# Redesigning a Minibinder Interface on a Fungal Lectin Domain

## The chemical problem

The target was a CCL2-like lectin domain-containing protein from the mushroom genus Pleurotus; lectins are proteins that recognize carbohydrates. The chosen site was built largely from loops and offered few deep features. Glycines and a proline exposed backbone and left shallow nonpolar ground, aromatic rings stood nearby, and arginine and aspartate side chains placed opposite charges within reach of one binder. A partner therefore had to cover nonpolar surface, pair with exposed backbone and match charge, all at once. Everything reported here, from the structures to the effects on binding, was computed, and nothing was measured.

The target sequence was: MVGHTSASASAMPNPGTYYIVNRVLSPAGQKLALTFNGERNTVTVTPLSSFHSQWCIRNYYDGATQSVSPASKSRLEIGMGPGTIRVLPPGAYVWTLRNTPSGATIQDGAVTVFWGLSDANIDQEVAFGDEDERGNQRWILIPV

The starting minibinder, of 70 residues, was: MTFYRLASYARLDGRWYRVDSELDEDTGEFSAEIALVDGDADLVPASPEAVEALRARALEAMRREVERHR

The two are predicted to dock like this:
């Protein structure tokens, strides 16, 4: 039987400011960091930088989900576009973030779809998808 | 006693929807607010057919959430 895991600091990331980097590197070996491209625009991955790649993670009041905001525009939230994530005006957009041995997963509140990359290329849009064994649905959270 | 909320995203017929559901376990009252996510990432009304189908899926998801907390 799978061991019991409580929602703890080790399972759920602590609130704070992070770079959010895909586990998979670009073909050139670059870290692919979640990147804020402006309000209502899709979130992409680009080579890690300090300005547009910092994200605030905050606990939502239910204790099981978290919001994700660009550090530079903390009133905005990562929410849902059609099949992709976008930075949107506040709308109580929540995500289930969980640490695993292979990196963090980021899923909707019902834990059904994953943030991921269809390709590990610079400027790739971050999309929703069913679980994929390629590992591009795992993220490394680097505290700022 | 116990009030459950889920915020989720669902795909139906190639389109994405936001599904916000609540269950009051003491009364058994379940509600779901369902909206279509359009091309500009705005929430617009979902068709009655989509609401009906996604409400049933949302109720099932809520039942799983309740079981997870027992």
């Amino acid at each position: 039987m799978v061991g019991h895991t409580s929602a703890s600091a080790s399972a759920m990331p602590n609130p704070g400011t992070y770079y959010i980097v895909n586990r998979v590197l670009s073909p050139a070996g670059q870290k692919l960091a979640l990147t804020f491209n402006g309000e209502r625009n899709t979130v992409t991955v680009t080579p890690l930088s300090s300005f547009h790649s910092q994200w605030c993670i905050r606990n939502y009041y239910d204790g099981a989900t978290q919001s994700v905001s660009p550090a530079s525009k903390s009133r905005l939230e990562i929410g849902m576009g059609p099949g992709t994530i976008r930075v949107l005006p506040p709308g109580a957009y929540v995500w289930t973030l969980r640490n695993t041995p292979s990196g963090a997963t980021i899923q909707d509140g019902a834990v059904t779809v994953f943030w991921g990359l269809s390709d590990a290329n610079i400027d790739q849009e971050v999309a929703f998808g069913d679980e994929d064994e390629r590992g591009n649905q795992r993220w490394i959270l680097i505290p700022v | 006693m116990t009030f459950y909320r889920l915020a989720s995203y669902a795909r139906l017929d190639g389109r994405w929807y936001r599904v916000d559901s609540e269950l009051d376990e003491d009364t058994g009252e379940f509600s779901a607010e369902i909206a279509l996510v359009d091309g500009d990432a705005d929430l617009v009304p979902a068709s009655p057919e989509a609401v009906e189908a996604l409400r049933a899926r949302a109720l099932e998801a809520m039942r799983r959430e309740v079981e997870r907390h027992r």

This first parent met the target mainly through its strands. The binder's Trp16 lay over the target's Met80, Pro82, Gly83, Val113 and Phe128, its Arg18 hydrogen-bonded to the backbone of the target's Gly91 and Ala92, and its Asp42 formed a salt bridge with the target's Arg40.

## The strand face

The first variant combined p.Ala7Asn, p.Tyr9Trp and p.Trp16Met. In the parent, Ala7 on strand 1 paired backbone to backbone with the target's Gly109, Tyr9 on the same strand rested against the target's Met80, Trp95 and Asp108, and Trp16 on strand 2 made the broad contacts described above. The variant ranked far worse, and the parent was kept. The model gave no trustworthy placement for the new side chains. Losing the large aromatic surface of Trp16 may have contributed, but the three substitutions were not separated.

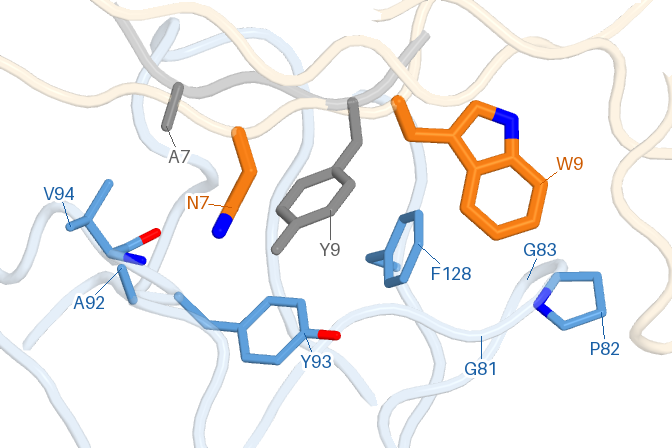
Close-up of p.Ala7Asn and p.Tyr9Trp with the target's Gly81, Pro82, Gly83, Ala92, Tyr93, Val94 and Phe128; old side chains are gray, new ones orange and target residues blue. Here and below, any dashes link polar atoms that lie close in one sampled model; some don't hold up in repeat predictions, and the text doesn't count them.

The next variant carried p.Val37Phe alone. Val37, on strand 3, sat against the target's Met80, Gly81 and Pro82, a compact nonpolar patch. Phenylalanine kept the nonpolar character but added a bulky ring. By the model, this variant was less likely to bind, and the parent stayed in place. No reliable pose remained from which to read contacts; the added bulk was the likeliest objection, since polarity had hardly changed.

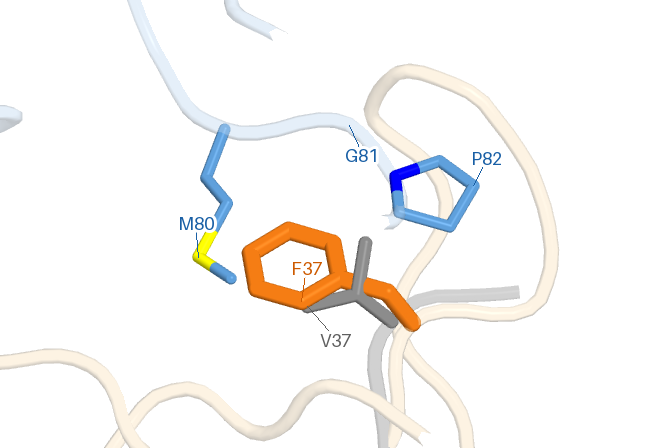
Close-up of p.Val37Phe, with the variant laid onto the earlier design's pose, beside the target's Met80, Gly81 and Pro82.

Position 7 was then revisited with p.Ala7His. The alanine's methyl group had made no listed contact of its own; the residue's role was the backbone pairing with the target's Gly109. The substitution brought a large predicted gain, and the variant became the new parent. His7 kept the backbone pairing and added a hydrogen bond to the target's Tyr60, along with contacts to Tyr60 and Val94. Histidine is both polar and aromatic, which probably suited a tyrosine neighbour. Elsewhere, Tyr9 exchanged its packing against the target's Asp108 for a backbone hydrogen bond to it, and the binder's Ala41 lost contact with the target's Arg86.

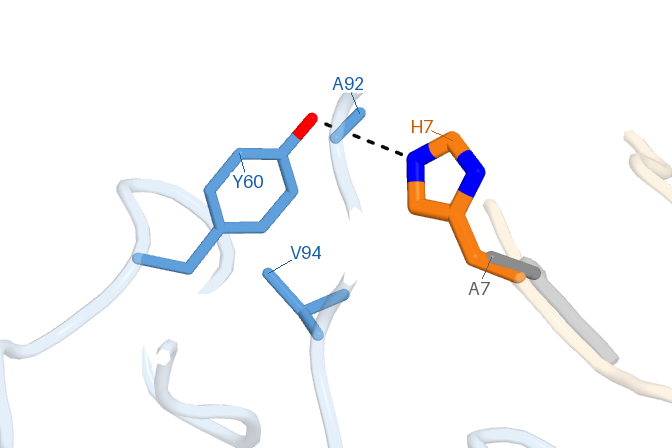
Close-up of p.Ala7His with the target's Tyr60, Ala92 and Val94.

## The helix and its neighbours on strand 1

The substitution p.Ala56Pro lay on the binder's helix, where Ala56 had no steady contact with the target. The variant ranked worse than the parent and was not carried forward. Pro56 did not touch the target either, but His7 lost its hydrogen bond to the target's Tyr60. That loss may have been part of the cost, although the contacts do not show how a change on the helix produced it.

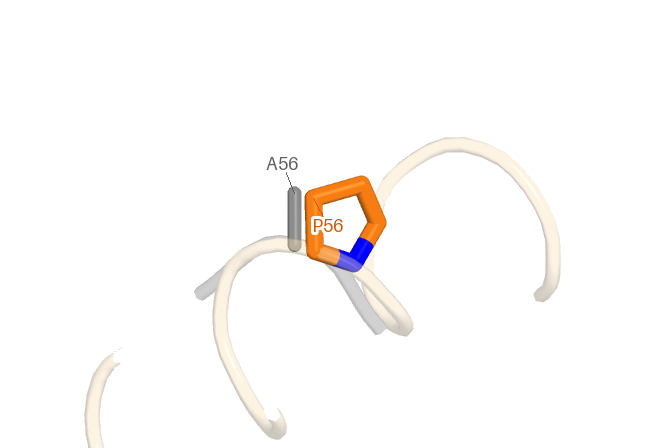
Close-up of p.Ala56Pro, with no target residue close enough to be drawn.

Further along the helix, p.Glu65Arg reversed a charge. Glu65 had made no steady contact, though the target's acidic Asp62 was nearby. The substitution was predicted to be helpful, and the variant became the parent. Arg65 formed a salt bridge with Asp62, packed against it and hydrogen-bonded to its backbone, while the binder's Leu6 gained contact with the target's Gly109. Opposite charge was the natural explanation: a glutamate would have repelled this aspartate, whereas an arginine could pair with it.

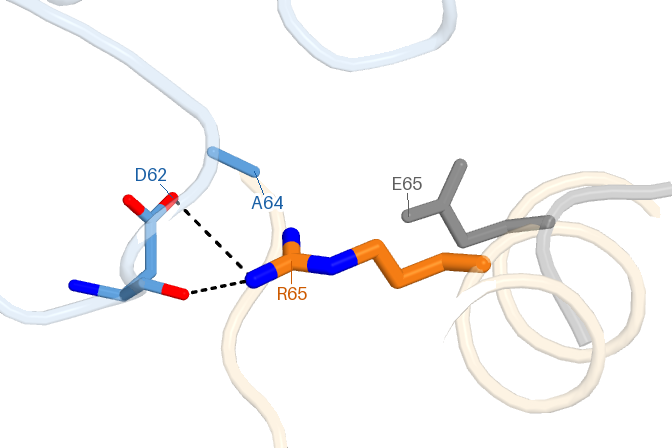
Close-up of p.Glu65Arg with the target's Asp62 and Ala64.

On strand 1, p.Arg11Lys replaced one positively charged side chain with another. Arg11 had no steady contact with the target. The variant was predicted to be neutral, and the parent was retained. Lys11 made no steady contact either, which fits the lack of effect.

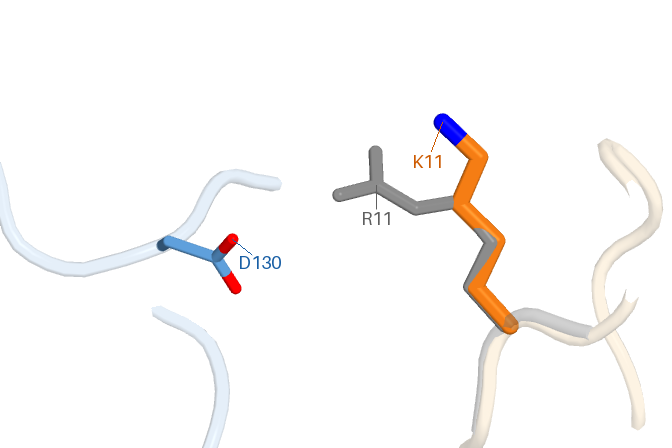
Close-up of p.Arg11Lys with the target's Asp130.

A combined variant followed, with p.Tyr9Phe, p.Arg11His and p.Asp40Phe. Tyr9 packed against the target's Met80 and Trp95 and made a backbone hydrogen bond to its Asp108; Arg11 touched nothing steadily; Asp40, in the loop before strand 4, made a backbone hydrogen bond to the target's Arg40. A large predicted loss resulted, so the parent stood. The model no longer placed these residues with any assurance. Replacing the acidic Asp40 with a nonpolar ring beside the target's Arg40 may have hurt, but no single substitution can be held responsible.

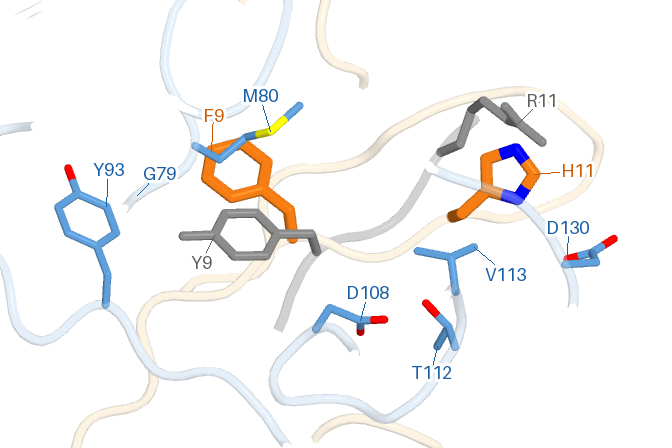
Close-up of p.Tyr9Phe and p.Arg11His with the target's Gly79, Met80, Tyr93, Asp108, Thr112, Val113 and Asp130.

The helix was tested again with p.Arg65Leu, which removed the charge that had met the target's Asp62 through a salt bridge, packing and a hydrogen bond to its backbone. The model rated this variant far less likely to bind than the parent, which was kept. Leucine cannot pair with an aspartate, a plausible source of the loss. The contacts do not explain its size, however, because the earlier Glu65 had lacked the salt bridge too and still allowed a readable interface.

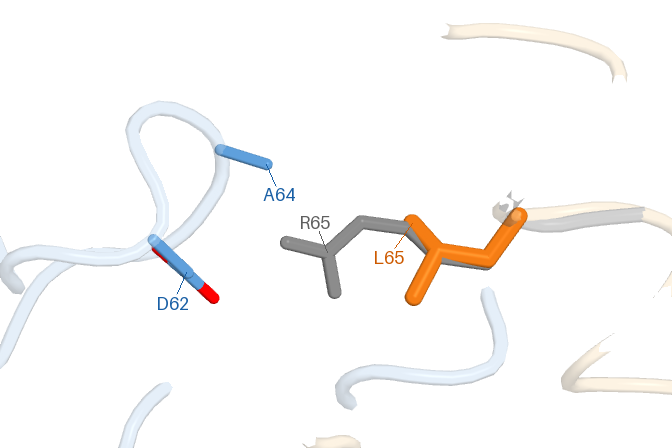
Close-up of p.Arg65Leu, with the variant laid onto the earlier design's pose, beside the target's Asp62 and Ala64.

Three substitutions then came together: p.Tyr9Ala, p.Val37Ile and p.Ala56Pro. Tyr9 still held its contacts with the target's Met80 and Trp95 and its backbone hydrogen bond to Asp108, Val37 now touched only Gly81 and Pro82, and Ala56 faced no target residue. This combination was predicted to stabilize the complex, a plain gain that made it the new parent. Ala9 preserved the backbone hydrogen bond and packed against Met80 and Phe128; Ile37 reached Met80 as well as Gly81 and Pro82; Pro56 remained without contact. The binder's Ser8 gained contact with the target's Asp108, Trp16 exchanged Met80 for Gly129, and Ala41 regained Arg86. A smaller residue at position 9 may have let the nonpolar surfaces fit more closely, but the shares of the three changes remain unknown.

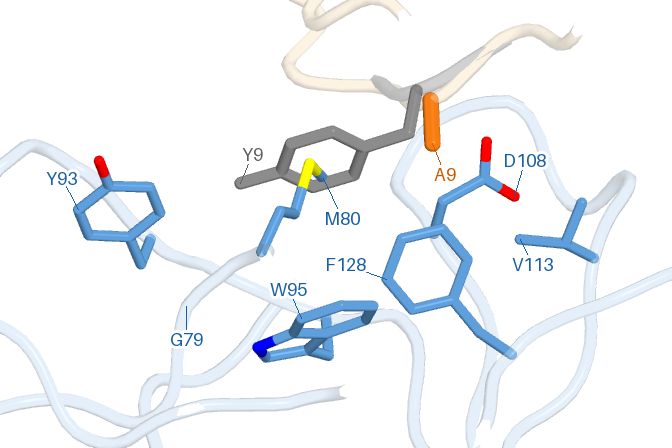
Close-up of p.Tyr9Ala with the target's Gly79, Met80, Tyr93, Trp95, Asp108, Val113 and Phe128.

## Strand 1 and the loop before strand 4

The substitution p.Ala10Tyr put a large aromatic side chain on strand 1 where alanine had made no steady contact. It was predicted to be harmful, and the parent was retained. Tyr10 did pack against the target's Ala110, but the whole binder shifted. Its Tyr4 and Arg5 picked up contacts with the target's Asp62, Tyr60 and Ala92, while His7 lost its hydrogen bond to Tyr60 and its packing on Tyr60 and Ala92. The bulk of tyrosine probably disturbed an arrangement that alanine had allowed.

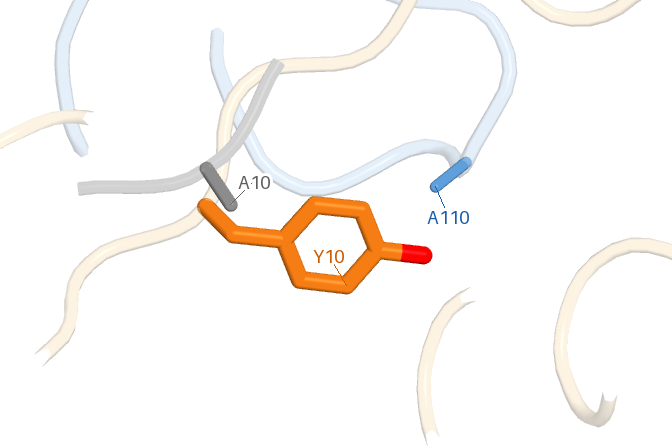
Close-up of p.Ala10Tyr with the target's Ala110.

Next to it, p.Ser8Ala removed a hydroxyl group from a residue that packed against the target's Asp108 and Ala110. The model saw no real difference, and the parent was kept. Ala8 still met Ala110 but not Asp108, which suggests that the hydroxyl had contributed little.

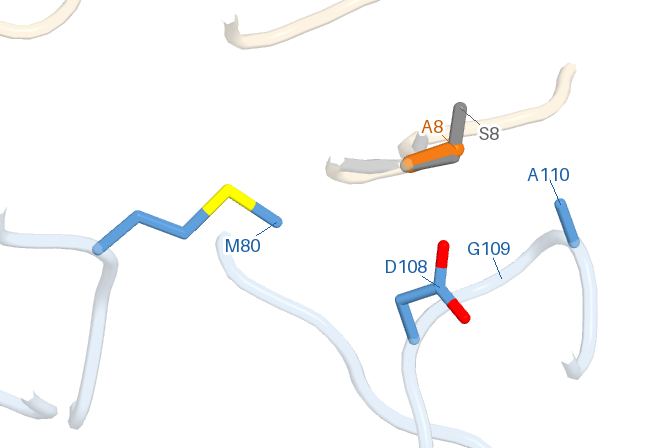
Close-up of p.Ser8Ala with the target's Met80, Asp108, Gly109 and Ala110.

In the loop, Gly39 contributed a backbone hydrogen bond to the target's Arg86. The variant p.Gly39Ala added only a methyl group. It ranked level with the parent, which remained in use. The hydrogen bond persisted, as might be expected of a contact that did not depend on the side chain.

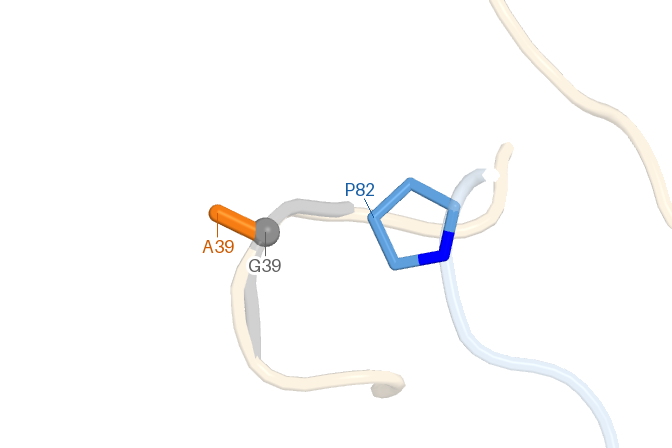
Close-up of p.Gly39Ala with the target's Pro82.

A much larger change at the same place, p.Gly39Trp, tested whether that backbone contact could coexist with a bulky aromatic group. This substitution, too, was predicted to be harmless but no improvement, and the parent did not change. Trp39 kept the backbone hydrogen bond to Arg86. The salt bridge between the binder's Arg65 and the target's Asp62 was lost, yet the ranking hardly moved, and the contacts do not say what made up for it.

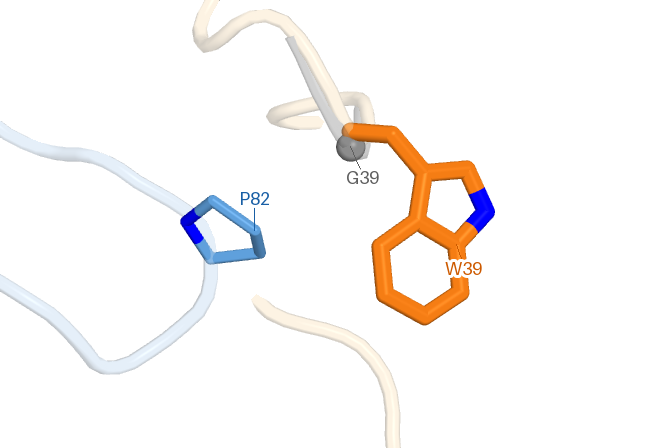
Close-up of p.Gly39Trp with the target's Pro82.

## Strand 4 and the end of the helix

Another combined variant brought p.His7Ala, p.Ala41Gly and p.His69Tyr. His7 held the target's Tyr60 by a hydrogen bond and packing, touched Ala92 and Val94, and paired through its backbone with Gly109. Ala41, on strand 4, packed against the target's Arg86 and Leu88, while His69, near the end of the helix, only grazed Asp62 and Ala64. The variant ranked worse, leaving the parent in place. Ala7 kept only the backbone pairing, Gly41 made faint contacts, and Tyr69 found the target's Arg98 and Val111. New hydrogen bonds from Ser8, Ala9 and Arg18 did not offset the predicted loss. The missing histidine contacts were a reasonable suspect, though not an isolated one.

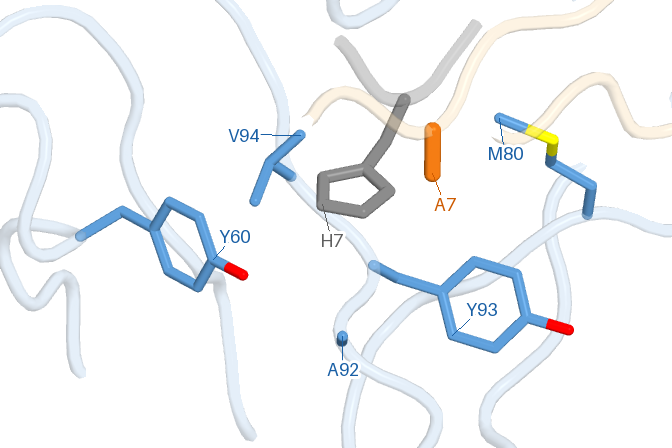
Close-up of p.His7Ala with the target's Tyr60, Met80, Ala92, Tyr93 and Val94.

Near the same end of the helix, p.Arg68Ser shortened a charged side chain that had only skimmed the target's Gly109 and Val111. The variant scored no clear advantage or penalty by the model, and the parent stayed. Ser68 made just a slight contact with the target's Ser6, so little had been at stake on either side.

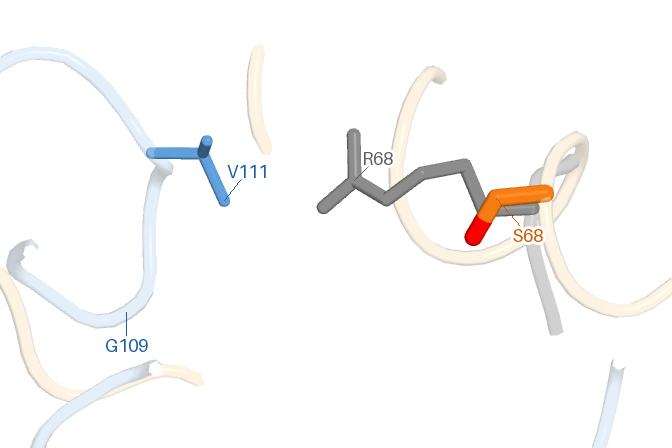
Close-up of p.Arg68Ser with the target's Gly109 and Val111.

Finally, p.Ala41Arg placed a long, positively charged side chain where alanine had packed against the target's Arg86 and Leu88. A predicted loss followed, and the parent was not replaced. Arg41 made only slight contact with Pro82, the binder shifted, and His7 again lost its hold on Tyr60 and Ala92. New contacts from Phe3 and Arg5 did not compensate. Placing like charge and extra bulk beside Arg86 was probably unfavorable.

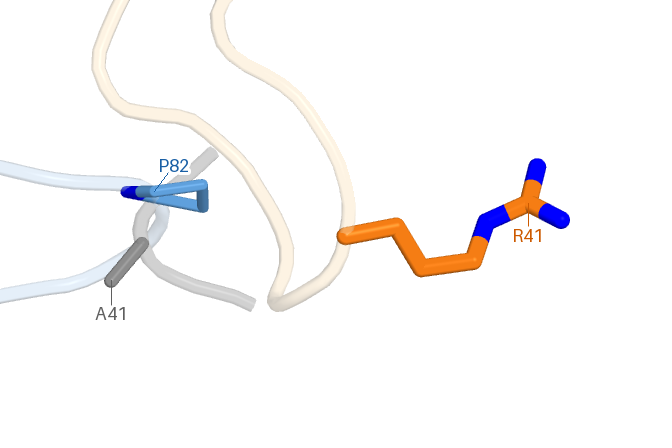
Close-up of p.Ala41Arg, with the old binder laid onto the new pose, beside the target's Pro82.

## The resulting interface

The best design overall was the parent that had gained p.Tyr9Ala, p.Val37Ile and p.Ala56Pro on top of p.Ala7His and p.Glu65Arg. It ranked far better than the starting minibinder, with a confidently predicted interface. Its sequence was: MTFYRLHSAARLDGRWYRVDSELDEDTGEFSAEIALIDGDADLVPASPEAVEALRPRALEAMRRRVERHR

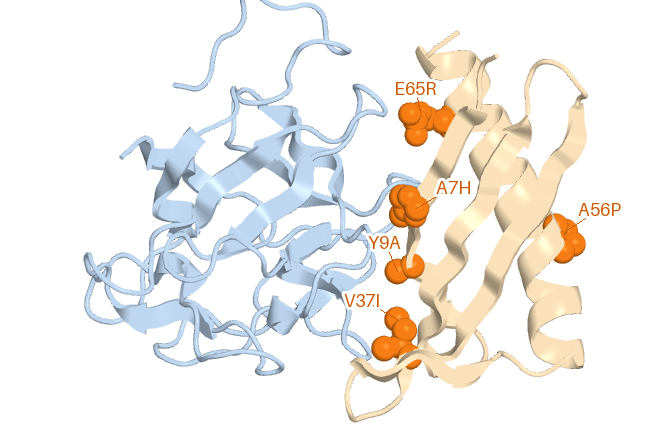
The whole final complex, with the target pale blue, the binder pale orange and the side chains that differ from the start shown as orange spheres.

## What this target wants from a binder

The predictions favored a strand 1 that kept its backbone pairing with the target's Gly109 and carried histidine at position 7, facing Tyr60, Ala92 and Val94. Position 9 appeared to favor a small side chain, though every change there was made in company. Alanine was better than tyrosine at position 10, while position 8 tolerated the loss of its hydroxyl.

On strands 2 and 3, the model favored keeping Trp16 over the target's Pro82, Gly83, Val113, Phe128 and Gly129, although its only replacement was tested alongside others. Position 37 called for a branched nonpolar residue of modest size: phenylalanine was unfavorable, and isoleucine appeared only within a successful combination. Arg18 and Asp42 supplied a backbone hydrogen bond and a salt bridge, but neither was tested.

Small, uncharged alanine suited position 41 beside the target's Arg86; arginine was worse, and glycine did poorly in a combination. At position 65, positive charge facing Asp62 was preferred to glutamate or leucine, even though one variant lost the salt bridge without losing rank. Positions 11, 39 and 68 tolerated single changes, and proline at position 56 remained ambiguous. What the predictions most clearly advise against is bulk at positions 10 and 37, positive charge at position 41, and anything that costs His7 its contacts.